# Fitting a minibinder to a STAS domain

The starting design is a 65-residue helical minibinder that rests its first helix against a STAS domain-containing protein from Actinoalloteichus. Nothing here is measured: every structure and outcome is a computed prediction.

Target: MTMHDRAERDALGQASQPGTSEDEHTHFTLATEPCGAGGVVVRASGEIDMLTAPRLREELLGLLDAGHRVILDLDRVDFLGSSGLAALVDAHRHEAPATAGFALVADSRTVVRPLEVTGLDRVLSIHPTVERAQESFGIPSE

Starting binder: SPSWEEAYLHLRIITAYAKDGGHSRKRVIEDLKKGIKRLKEAGEKSEEVKKVLKEAEEVLKKLSQ

Along binder helix 1, L9, I13, A16 and Y17 cover a largely uncharged target surface that includes L85, V89 and T118, while H10 hydrogen-bonds to target D90. Binder E5, E6 and loop residue D20 form salt bridges with target R93, R57 and R113, respectively. From helix 2, R27 pairs with target E47 and D31 hydrogen-bonds to target S82.

Each round mutates the template, the best design so far.

## The two contact helices and their connecting loop

Q: If we make S1->A/D31->E, do we lose affinity?

A: No, predicted affinity is about the same, and the template stays. Binder position 1 gives up a faint contact with target R93. The longer E31 loses the hydrogen bond to target S82 and just grazes F79. The binder also sits differently, so that bond's value is hard to judge.

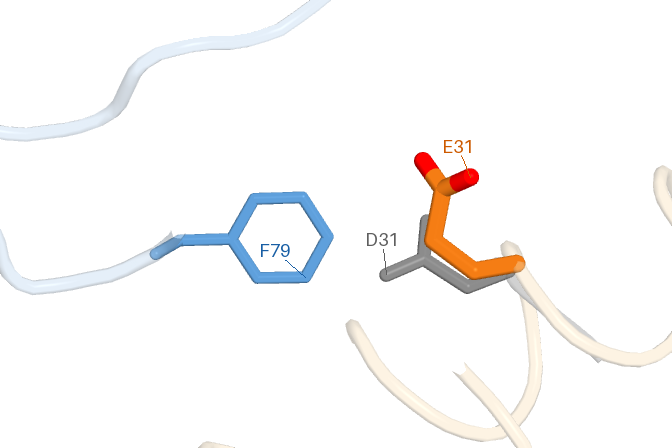
D31->E near target F79, with the old binder overlaid on the new pose (old side chain gray, new orange, target blue). Only one of the repeated predictions is pictured each time, with dashes for its possible hydrogen bonds; only those that persist from model to model count as bonds in the text.

Q: Can I order L9->E/H10->D without worrying about losing binding?

A: No, predicted binding drops sharply, and the variant finds no reliable placement. In the template, L9 lies against target V89 and R93, and H10 against A86 and D90. An aspartate at position 10 could repel D90, though this round cannot separate the mutations.

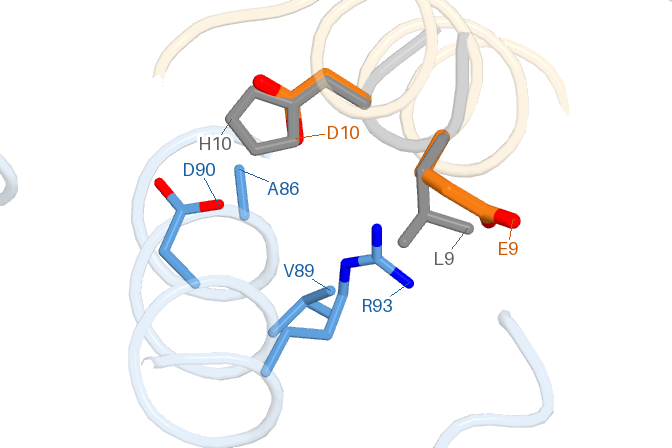
H10->D and L9->E overlaid on the earlier pose, with target A86, V89, D90 and R93.

Q: My colleague thinks L9->E/E30->A binds more poorly than the template. Is that true?

A: No, it is predicted to bind more strongly and becomes the template. Binder E9 still leans on target V89, and its charge may suit nearby R93. Position 30 sheds only a marginal contact with target M50. Since L9->E is tolerated here, H10->D looks like the previous round's problem.

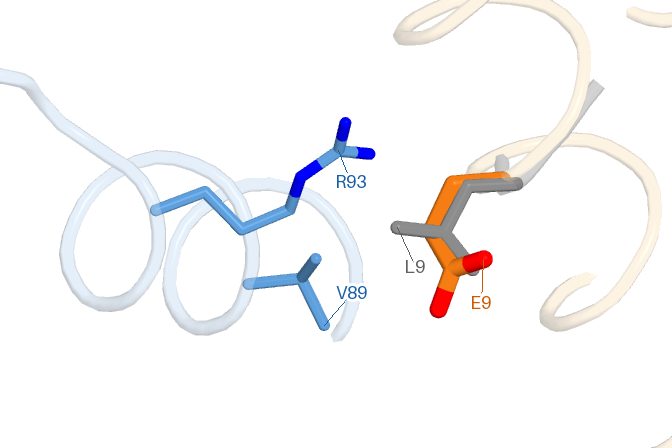
L9->E beside target V89 and R93.

Q: What does H23->M/R38->K do to binding?

A: Predicted binding becomes much weaker, with no convincing bound arrangement. Neither the template's loop residue H23 nor its helix 2 residue R38 steadily touches the target, so the contacts don't explain this.

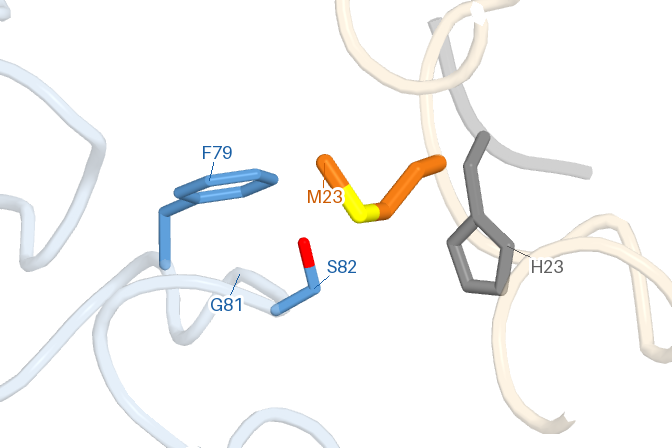
H23->M overlaid on the earlier pose, with target F79, G81 and S82.

## The middle of helix 1 and its neighbors

Q: Is Y17->E/D31->L a stronger binder than the template?

A: No, it is predicted to be far weaker and cannot be placed reliably. Binder Y17 normally covers target G81, S82, L85 and P114. Glutamate replaces that broad ring with a charge, while L31 cannot keep the side-chain hydrogen bond to target S82. Either could hurt.

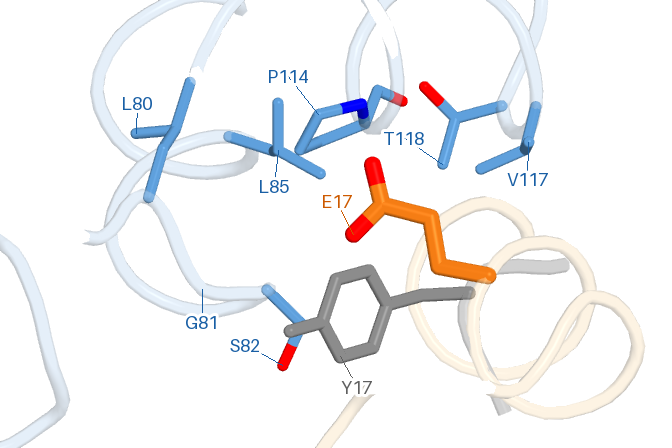
Y17->E overlaid on the earlier pose, with target G81, S82, L85 and P114.

Q: If we make H10->R/I13->R, do we lose affinity?

A: Yes, predicted affinity falls steeply, leaving the docking uncertain. Binder I13 nestles against target L85 and V89, a greasy spot that probably disfavors arginine. Binder H10's fit against target A86 and D90 may suffer too.

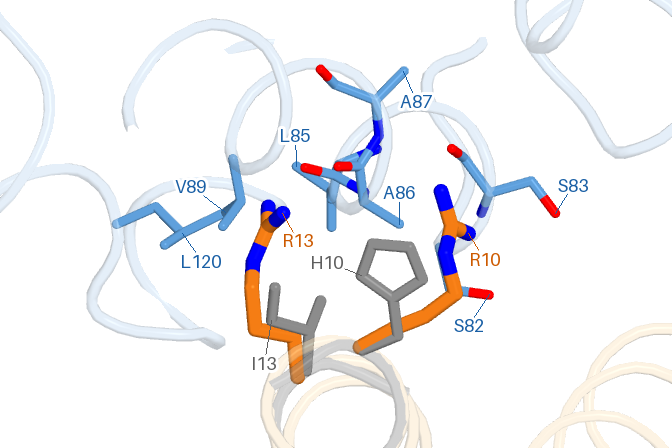
H10->R and I13->R overlaid on the earlier pose, with target L85, A86 and V89.

Q: Can I safely order H10->R/D20->E?

A: No, expect much weaker binding; no dependable complex emerges. On paper, binder R10 could pair with target D90, and E20 could preserve the salt bridge to target R113. Side-chain length and shape may matter as much as charge at one or both sites.

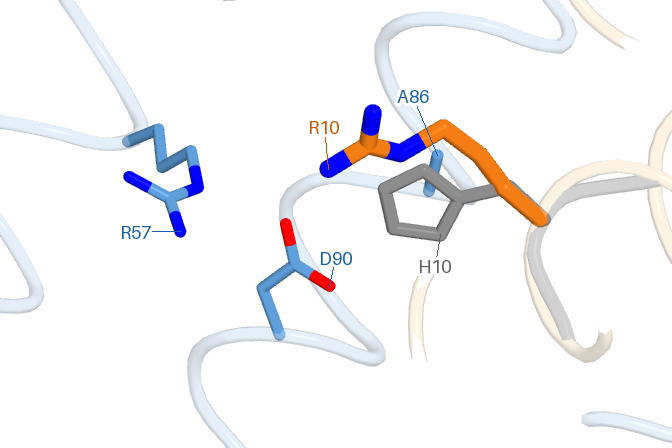
H10->R overlaid on the earlier pose, with target R57, A86 and D90.

Q: Does I14->S/A16->S/D20->L/D31->Y bind more poorly, as my colleague suspects?

A: Yes, predicted binding is weaker. Binder Y31 spreads over target M50, S82 and S83, and L20 lies against R113 and V117, but the old hydrogen bond and salt bridge are gone. Binder S14 scarcely reaches target S82, while S16 keeps its contact with T118. The added packing apparently cannot repay the losses.

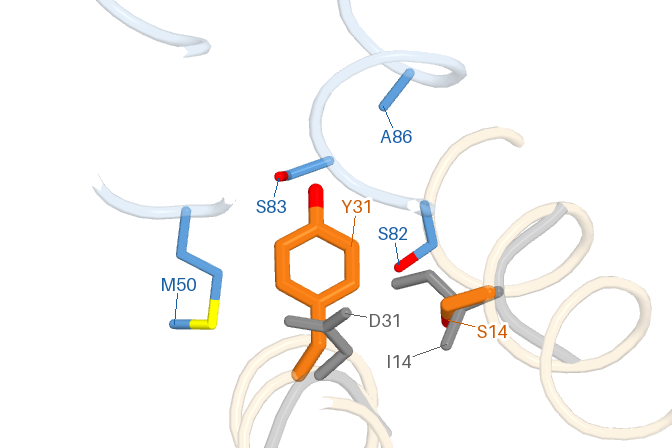
D31->Y and I14->S with target M50, S82, S83 and A86.

Q: How does E5->L/E9->K/A16->Q/D20->H affect binding?

A: Modelled binding weakens greatly, with no clear placement. Binder E5 has no lasting contact in this template, but K9 puts a positive charge near target R93, Q16 may crowd target T118, and H20 removes the acid paired with target R113. The blame could be shared.

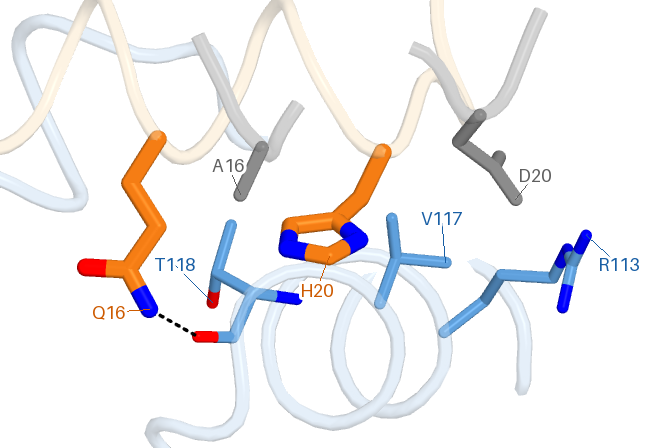
D20->H and A16->Q with target R113, V117 and T118.

## The loop and the hydrophobic patches

Q: Is G21->P/K50->E a stronger binder than the template?

A: Yes, it is predicted to be stronger, and both mutations carry forward. Binder P21 only brushes target R113, where glycine had no steady contact, and position 50 in helix 3 stays off the interface. The contacts explain little, though proline might stiffen the loop beside binder D20.

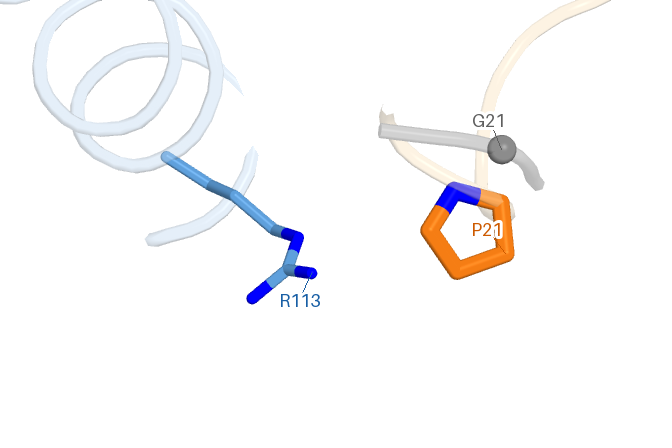
G21->P near target R113.

Q: If we make E6->I/E9->Y/I13->H/R27->K, do we lose affinity?

A: Yes, computed affinity falls a long way, and the binder's position is unresolved. Binder I6 cannot form the salt bridge to target R57, and H13 brings polarity to target L85 and V89. Y9 adds bulk where the template just skims V89, and lysine may not reproduce binder R27's pairing with target E47 and D49. No single cause is isolated.

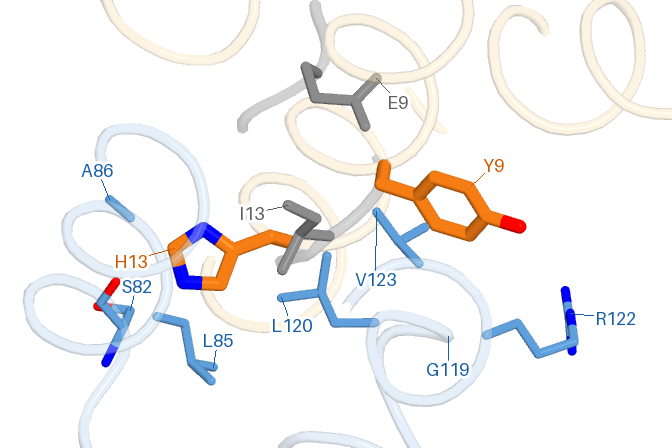
I13->H and E9->Y with target L85, A86, L120 and V123.

Q: Can I order I13->W/D20->T without risking binding?

A: No, binding is expected to drop heavily, and no trustworthy pose appears. Tryptophan keeps binder position 13 hydrophobic but may be too large beside target L85 and V89. Threonine also removes the charge that pairs with target R113.

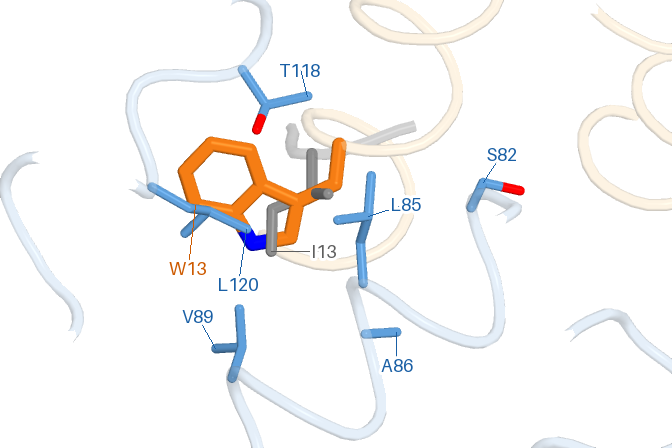
I13->W with target L85, V89, T118 and L120.

Q: My colleague expects H23->M/S24->D/V28->A/K61->E to bind more poorly. Do you agree?

A: No, it is predicted to bind far more strongly and becomes the template. Two previously idle loop positions join the interface: M23 settles against target P114 and V117, and D24 against target F79. Binder D31 gains a hydrogen bond to the backbone of target S83, although Y17 leaves target L85. Binder positions 28 and 61 remain out of contact.

The new loop packing is a plausible cause. Yet H23->M fares badly alongside R38->K, so any benefit from methionine seems to depend on the surrounding sequence.

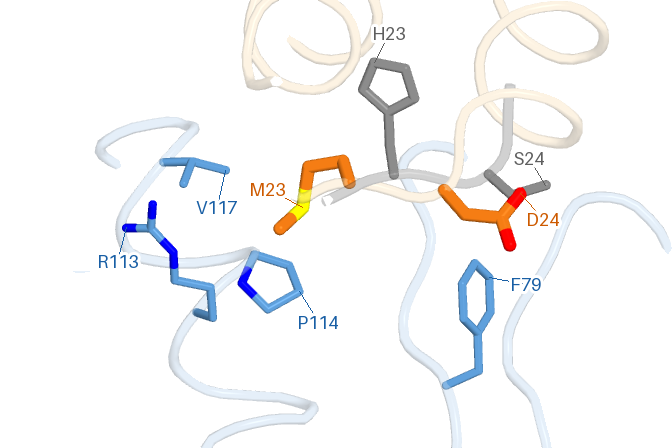
H23->M and S24->D with target F79, R113, P114 and V117.

## The polar rim

Q: What consequence does R27->L/K34->R have for binding?

A: Predicted binding becomes much weaker. Binder L27 still touches target F79 but loses the salt bridge to E47, while position 34 stays against target M50. Elsewhere, binder M23 shifts from target P114 to R113, I14 leaves target S82, and D31 loses its bond to the S83 backbone. The salt bridge may help hold the whole arrangement in place.

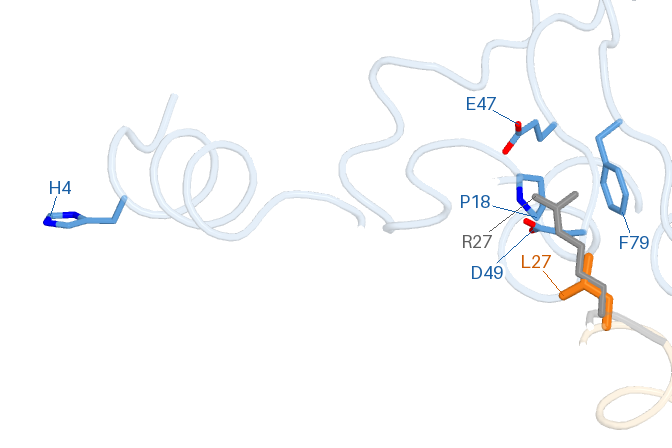
R27->L with target E47, D49 and F79.

Q: Is E9->N/D31->V a stronger binder than the template?

A: No, it is predicted to be far weaker, with no credible docking. In this template, E9 forms a salt bridge with target R93, and D31 hydrogen-bonds to target S82 and S83. Asparagine lacks the charge for the first job, and valine lacks the side-chain oxygens for the second.

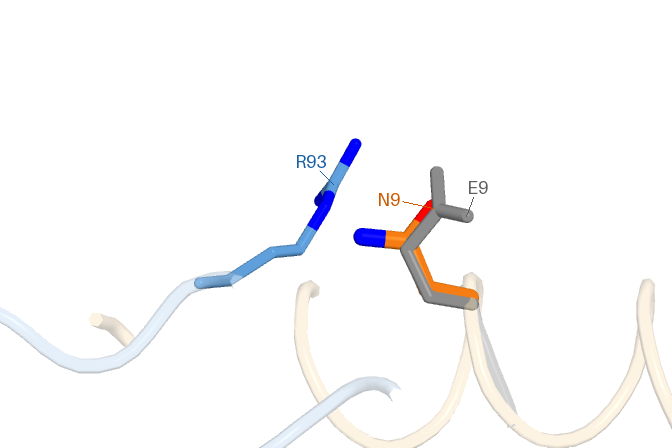
E9->N overlaid on the earlier pose, with target R93.

Q: If we make E6->D/D24->W, do we lose affinity?

A: Yes, predicted affinity falls sharply. Binder D6, apparently too short, loses the salt bridge to target R57 yet remains near the like-charged D90. Binder W24 still meets target F79, but its bulk may disturb M23, which leaves target P114 and V117. Binder Y17 trades target G81 for T118, and a new backbone hydrogen bond between binder D20 and target R113 does not compensate.

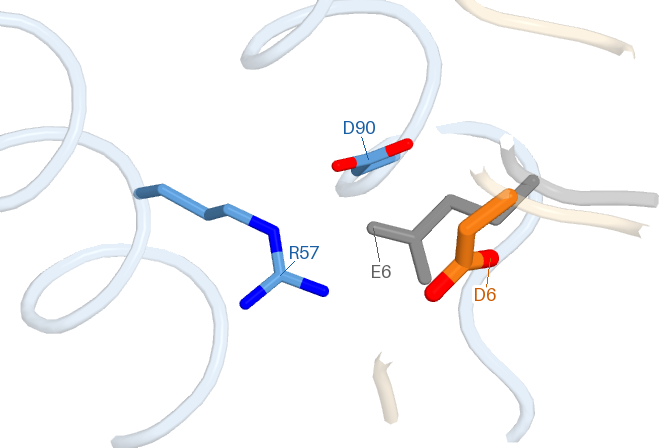
E6->D with target R57 and D90.

## What this target wants

The best design overall is predicted to bind far better than the start, with a confidently modelled interface. It carries L9->E/G21->P/H23->M/S24->D/V28->A/E30->A/K50->E/K61->E.

Final binder: SPSWEEAYEHLRIITAYAKDPGMDRKRAIADLKKGIKRLKEAGEKSEEVEKVLKEAEEVLEKLSQ

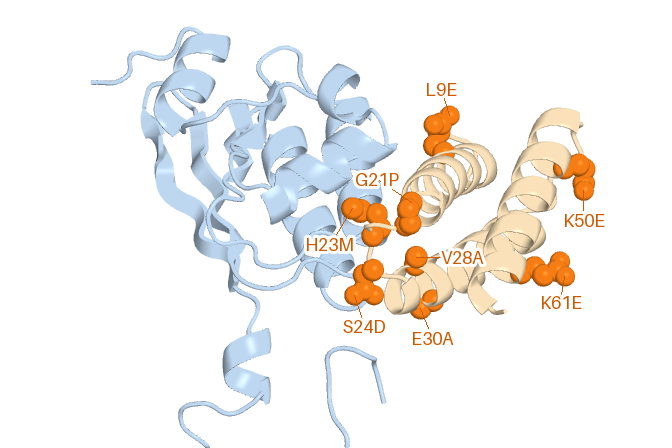
The final complex, with the target pale blue, the binder pale orange and side chains that differ from the start as orange spheres.

The predictions favor a closely fitted center on binder helix 1: I13 against target L85 and V89, I14 against S82, small A16 against T118, and aromatic Y17 over G81, S82 and P114. Binder H10 supplies a hydrogen bond to target D90. In the loop, they favor hydrophobic M23 on target P114 and V117, together with compact D24 on F79.

Around that center, they favor complementary charges with suitable reach: binder E6, E9 and D20 for target R57, R93 and R113, and binder R27 for target E47. Binder D31 offers hydrogen-bond acceptors to target S82 and S83, while K34 rests on target M50.

They disfavor variants that put charge or bulk at binder position 13, replace H10 or Y17, shorten E6, or trade the rim's polar interactions for hydrophobic packing. Every round changes several residues, so these preferences for individual positions remain inferences.